The starting design is a 91-residue helical minibinder set against a phosphoribosyl transferase domain-containing protein from Pseudomonadota. The target sequence may represent just one domain of that protein.

Target: MTNLFIQQRFQMHSGGFSDFKIECDALSQSDLDTLAFLISRKFTFGGVYGIPRGGVALQKALEKYITPESKTFLLVDDVFTTGGSMFEARDKILDDITQQGFSKLQGVVLFARGETPDWIQPVLHLEPLFWQND

Starting design: NRRKRKKRNREEIEKMKKLIRELKELVKELIKKGGNDKELIEKIDKVVDKIEKYLDEDEKEEAEYFKNHLKKGGLPPSKLQIFVFYFAQLV

Every structure and effect on binding described here is a computed estimate, presumably reasonable but not measured.

The binder sits mainly on its helices 3 and 4. In helix 3, D58, E61 and E62 form salt bridges with target R41, while binder Y65 and F66 cover target T34, F37 and L38. Helix 4 lays I82, F85 and Y86 across a largely hydrophobic surface that includes target L4, F5, L35, L38 and L124. Helix 1 and the N-terminal loop touch the margins. Each candidate is compared with the parent sequence, meaning the best design so far.

## Candidate 1: Q81K

Q81K, in helix 4, is computed to be unfavorable. The glutamine rests against target F5, whereas the lysine variant cannot be placed reliably on the target. A positive charge may be poorly accommodated beside that aromatic ring.

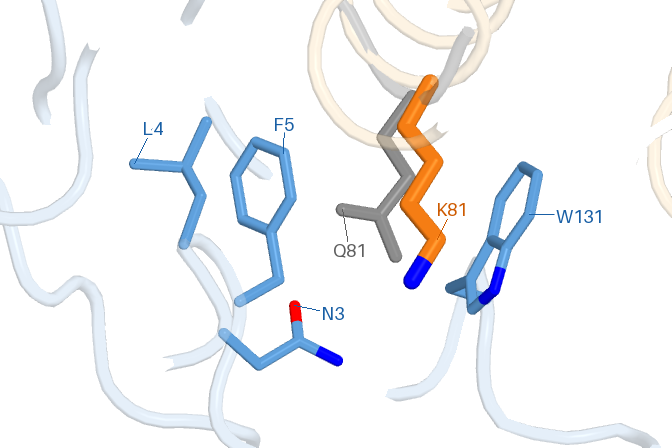
Q81K near target N3, L4, F5 and W131, with the old side chain in gray, the new one in orange and target residues in blue. Throughout, dashed lines are the polar contacts of just the one model drawn; a bond that most other predictions lack is treated as absent in the text.

## Candidate 2: R5E

Reversing a charge in the N-terminal loop with R5E is computed to be neutral, and the parent sequence stays. Neither side chain holds a steady contact. Binder R2 leaves target F43, and binder R3 loses both its hydrogen bond to the backbone of target R41 and its closeness to that like charge. These effects may be small or may cancel.

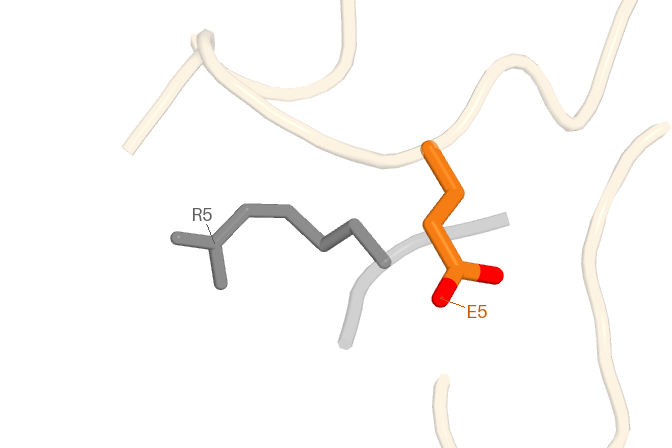
R5E, with the old binder superimposed on the new pose and no target residue near enough to draw.

## Candidate 3: K24N

In helix 1, K24N is computed to be unfavorable. The lysine donates a hydrogen bond to the backbone of target Q132, and with asparagine the binding arrangement becomes uncertain. The shorter side chain plausibly cannot span the gap.

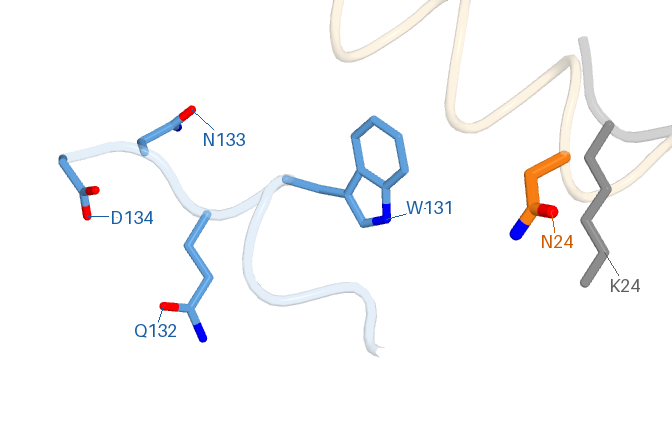
K24N beside target W131, Q132, N133 and D134.

## Candidate 4: Q81V

The computed effect of Q81V is strongly unfavorable. Valine might seem a natural partner for target F5, which the glutamine touches, yet no dependable complex emerges. Its short, branched side chain lacks the amide and is less suited to a helix, and either could matter.

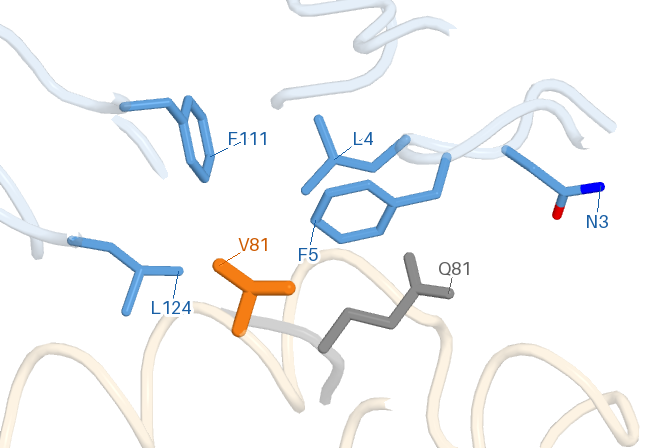
Q81V among target N3, L4, F5, F111 and L124.

## Candidate 5: Q81L

Q81L is also computed to be strongly unfavorable. Glutamine's contact with target F5 again gives way to an uncertain placement. Leucine suits helices well, so helix preference cannot explain all the results here. Taken together, lysine, valine and leucine suggest that this site prefers a polar, uncharged side chain.

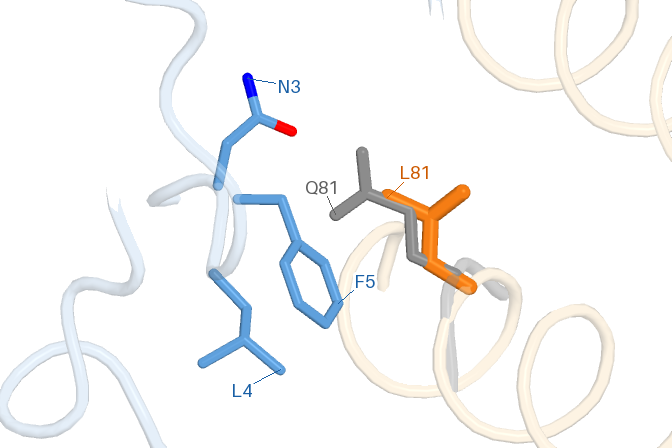
Q81L, with the variant laid onto the earlier pose near target N3, L4 and F5.

## Candidate 6: R5A

Trimming the loop arginine with R5A makes essentially no computed difference and is not kept. Alanine, like arginine, has no lasting partner on the target. Binder R3 is no longer close to the like charge of target R41, but that relief brings no evident gain.

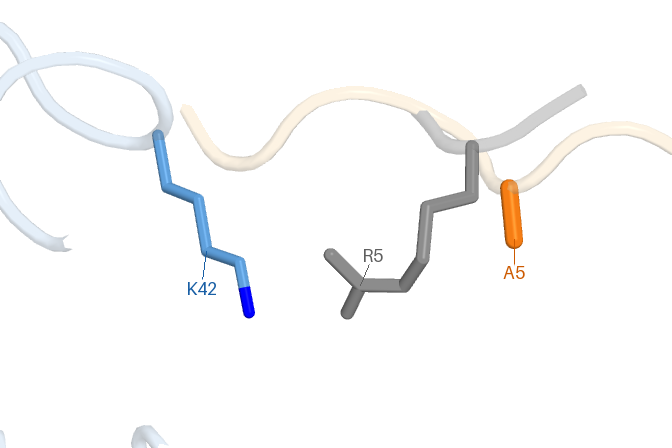
R5A with target K42.

## Candidate 7: E61W

E61W, in helix 3, is computed to be unfavorable. The glutamate lies along target R41 and forms a salt bridge with it, while the tryptophan variant has no well-defined position. An indole can stack against arginine, but here it apparently cannot replace the charge pairing.

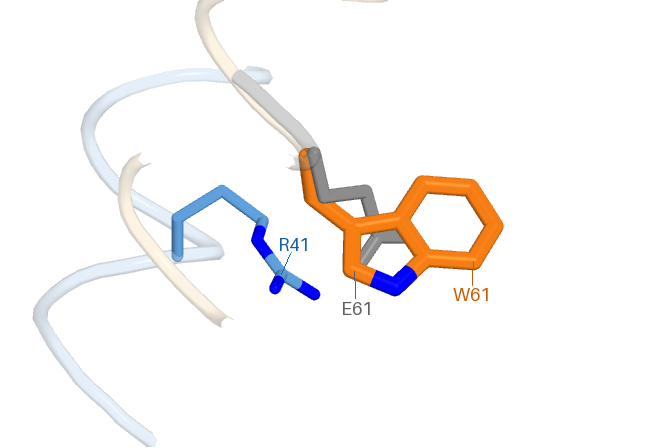
E61W beside target R41.

## Candidate 8: K28M

The helix 1 change K28M is computed to be neutral. The lysine has no consistent contact, and methionine gains one against target F20. This added packing seems too peripheral to help, and the parent sequence keeps its lysine.

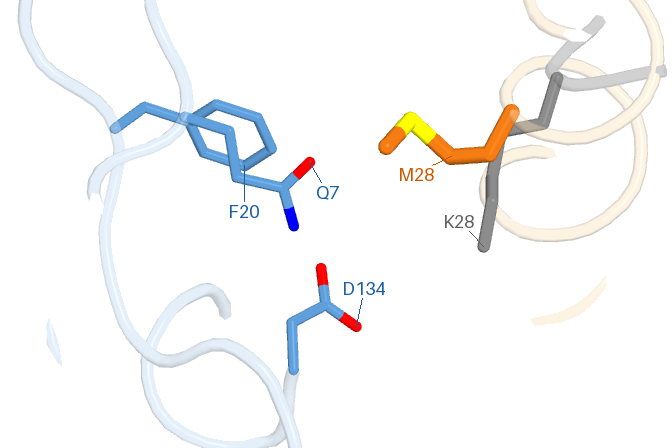
K28M near target Q7, F20 and D134.

## Candidate 9: R5Y

With R5Y, the computed outcome is about unchanged, so arginine remains. The tyrosine finds no stable partner, and binder R2 and R3 lose their contacts with target F43 and R41. Tolerance of acidic, small and aromatic replacements suggests that binder position 5 contributes little.

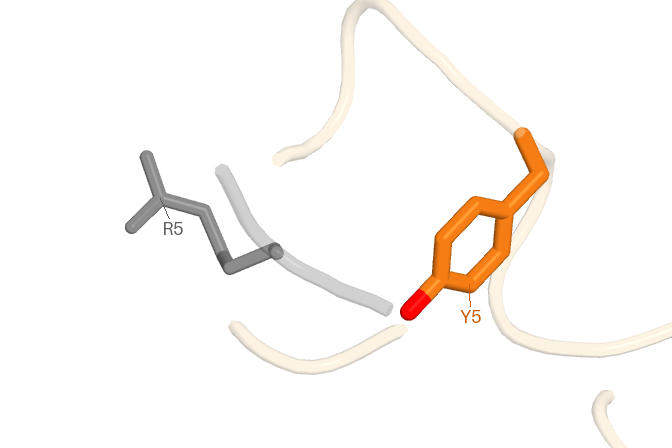
R5Y, with the old binder laid onto the new pose and no target residue within drawing range.

## Candidate 10: D58Q

D58Q, in helix 3, is computed to be strongly unfavorable. The aspartate forms a salt bridge with target R41, and the glutamine variant yields no trustworthy arrangement. Because glutamine can still make hydrogen bonds, the missing charge is the likely cause, although its extra length may contribute.

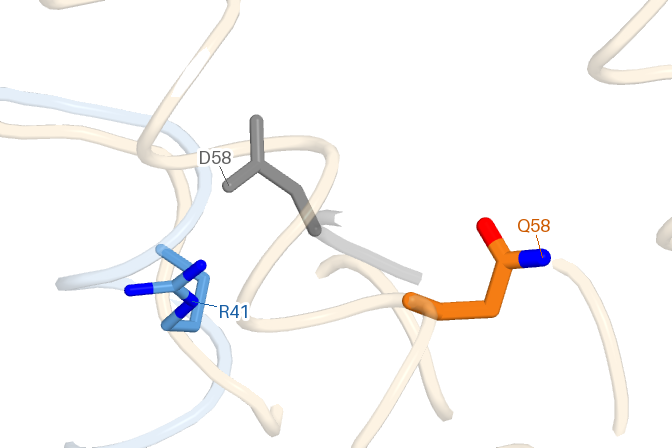
D58Q, with the variant superimposed on the earlier pose beside target R41.

## Candidate 11: E61R

The charge reversal E61R is computed to be unfavorable. It replaces a salt-bridge partner of target R41 with a like charge, and the binder's placement becomes doubtful. Repulsion is possible, but tryptophan fares similarly, so loss of the acid is the simpler shared explanation.

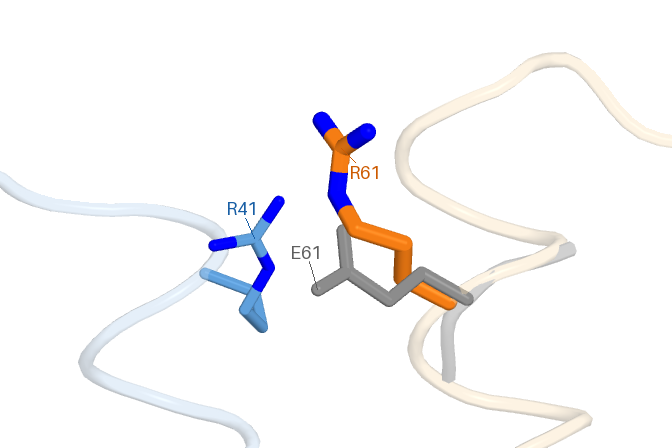
E61R next to target R41.

## Candidate 12: Q89N

Near the end of helix 4, Q89N is computed to be strongly favorable. The glutamine only grazes target K42, V123, L124, H125 and L129. Asparagine settles against target L124 and H125 and makes a hydrogen bond to the H125 backbone. Being one methylene shorter probably puts the amide at the right distance from this loop. Binder R3 loses its hydrogen bond to the backbone of target R41, but Q89N is carried forward into the parent sequence.

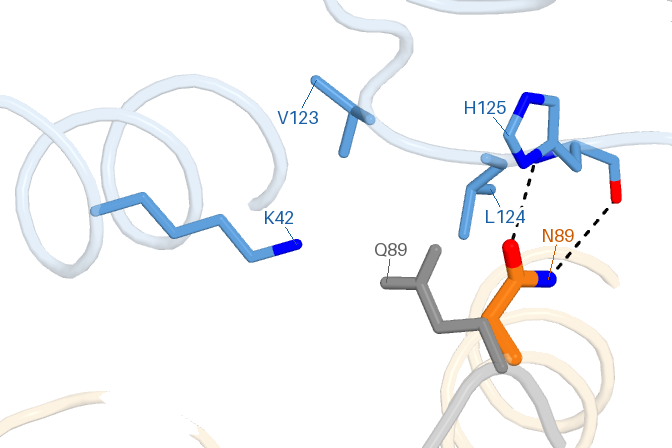
Q89N with target K42, V123, L124 and H125.

## Candidate 13: Y65K

Y65K, in helix 3, is computed to be strongly unfavorable. In the parent sequence, the tyrosine covers target T34 and F37 and hydrogen-bonds to T34. Lysine keeps no steady contact, and the binder shifts. Binder D58 and E61 lose their salt bridges to target R41 as binder D56 takes up that pairing, and binder K24 leaves target W131. The broad ring may help hold helix 3 in register.

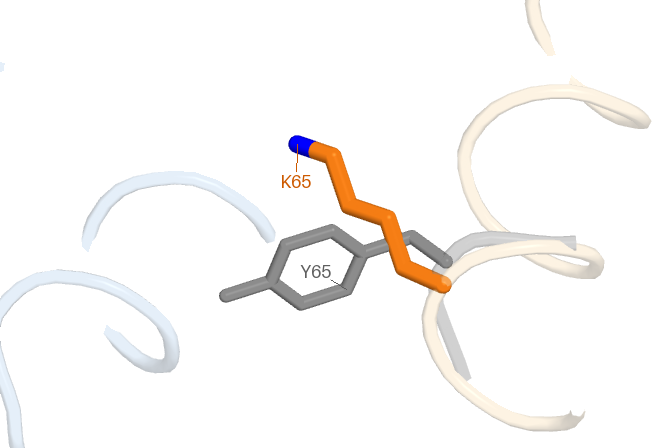
Y65K, with the old binder overlaid on the new pose and no target residue close enough to show.

## Candidate 14: I82H

For I82H, in helix 4, the computed result is strongly unfavorable. Isoleucine nestles among target L4, D31 and L35, whereas histidine leaves the complex poorly defined. A flat, polar ring is probably a poor match for this leucine-lined site.

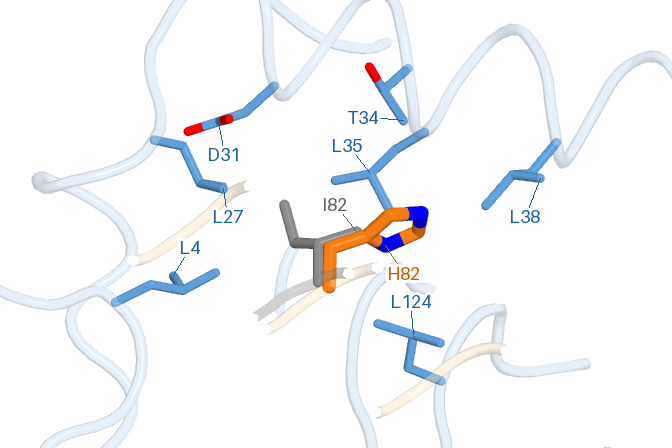
I82H, with the variant laid onto the earlier pose among target L4, L27, D31, T34, L35, L38 and L124.

## Candidate 15: F66Y

Adding a hydroxyl in helix 3 with F66Y is computed to be strongly unfavorable. Phenylalanine touches target T34 and L38. Tyrosine stays against T34 and hydrogen-bonds to it, but leaves L38. Meanwhile binder Y65 loses its hydrogen bond to target T34, and binder K79 loses packing against target S30 and D31. The hydroxyl seems to gain its bond by unsettling its neighbors.

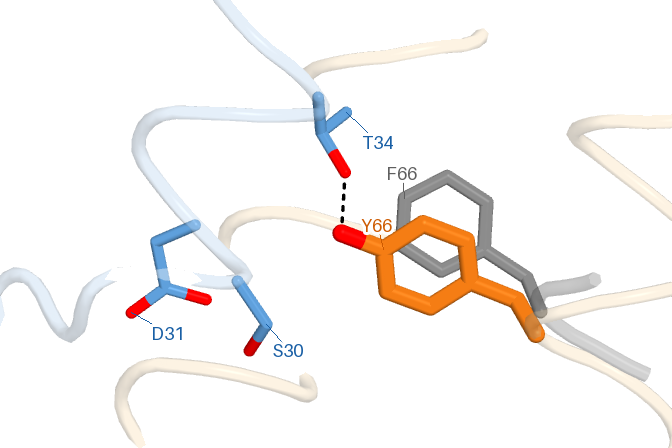
F66Y near target S30, D31 and T34, with the old binder laid onto the new pose.

## Candidate 16: N89E

N89E is computed to be strongly unfavorable. Like asparagine, glutamate contacts target L124 and the H125 backbone. It trades packing on H125 for a further hydrogen bond to it, touches target L38 and forms a salt bridge with target K42. However, the binder shifts: its D58 and E61 give up target R41 to binder D56, and its E62 leaves target L38. Attractive local contacts appear to come at the expense of helix 3.

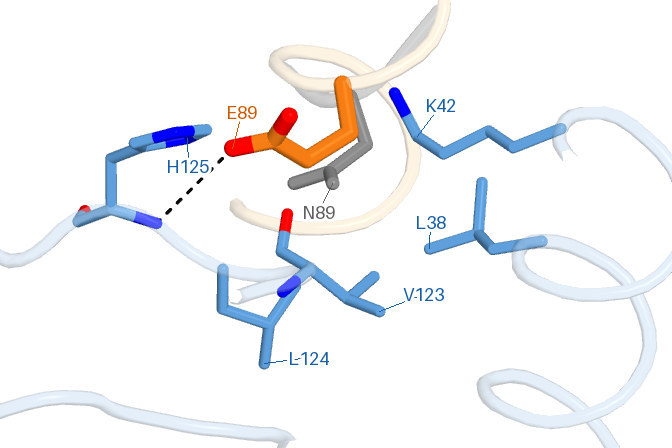
N89E with target L38, K42, V123, L124 and H125, the old binder superimposed on the new pose.

## Candidate 17: K79N

Early in helix 4, K79N is computed to be favorable. The lysine hydrogen-bonds to target S30 and T34 and rests against D31. Asparagine keeps the bonds to the S30 backbone and T34, and now bonds to target D31 through both its side chain and its backbone. The compact amide probably fits this polar patch more closely.

Binder F83 also comes to rest on target T34, while binder Y65 loses its hydrogen bond there and binder F66 leaves target T34 and L38. Those contacts thus seem dispensable in this arrangement. K79N joins Q89N in the parent sequence.

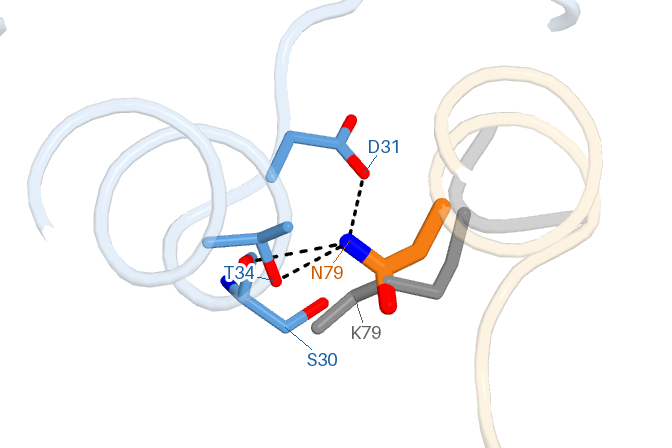
K79N beside target S30, D31 and T34.

## Candidate 18: Y86E

The helix 4 change Y86E is computed to be strongly unfavorable. Glutamate retains the tyrosine's contact with target L38, and both it and binder E62 form salt bridges with target K42. But binder N89 loses its packing on target L124 and its bond to the H125 backbone, turning to the backbone of target V123. That disturbance, along with a charge placed beside a leucine, may outweigh the new ion pairs.

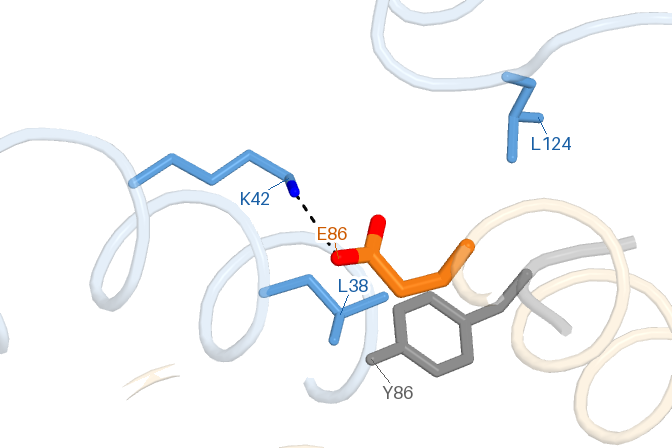
Y86E near target L38, K42 and L124.

## Candidate 19: F83W

Enlarging a helix 4 ring with F83W is computed to be favorable. Phenylalanine reaches only target T34, while tryptophan extends to L38 as well. The wider indole likely covers more nonpolar surface on this target helix, and the change is kept.

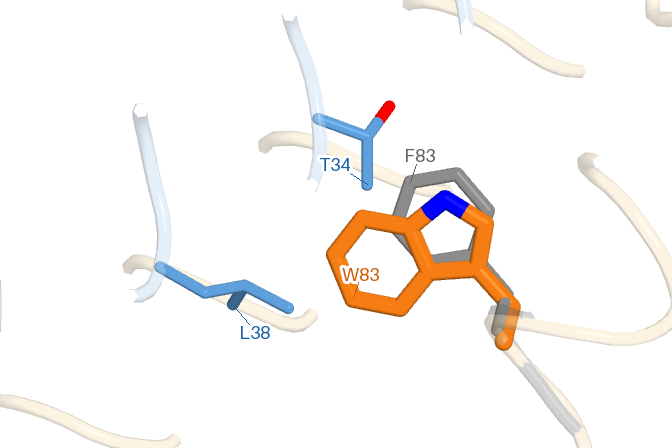
F83W with target T34 and L38.

## The resulting design

The best design combines K79N, F83W and Q89N. It is computed to be far more favorable than the start, and its interface is predicted with confidence.

Final sequence: NRRKRKKRNREEIEKMKKLIRELKELVKELIKKGGNDKELIEKIDKVVDKIEKYLDEDEKEEAEYFKNHLKKGGLPPSNLQIWVFYFANLV

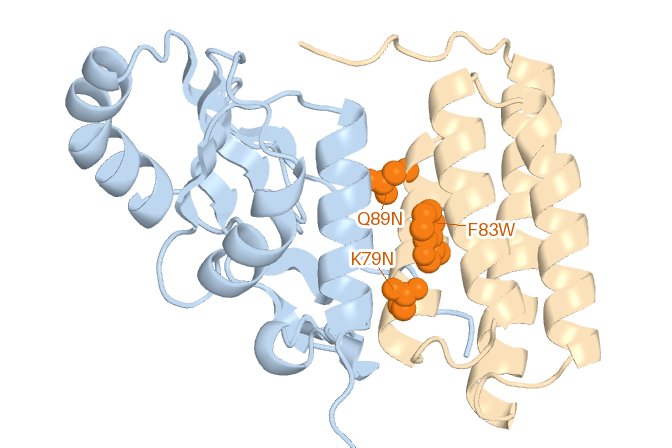
The whole final complex, with the target in pale blue, the binder in pale orange and side chains that differ from the start as orange spheres.

## What the target wants from a binder

The predictions favor a helix 4 with a hydrophobic middle and short amides toward its ends. Binder I82 supplies an aliphatic group between target L4 and L35. Binder W83 and Y86 put large rings over target L38, and binder F85, never varied here, meets a patch that includes target F5, F20, L124 and F130. Binder N79 hydrogen-bonds to target S30, D31 and T34, and binder N89 to the backbone of target H125. Beside target F5, glutamine is preferred at binder position 81 over lysine, valine or leucine.

On helix 3, the predictions favor acids at positions 58 and 61, facing target R41, and tyrosine at 65 against target F37. On helix 1 they favor the long lysine at 24, while binder positions 5 and 28 tolerate the replacements tried.

They disfavor removing those acids, placing a polar ring at binder position 82, adding a hydroxyl at 66, or reaching for target K42 with glutamate at 86 or 89. A new hydrogen bond or salt bridge is expected to help only when it suits the fit of the whole interface.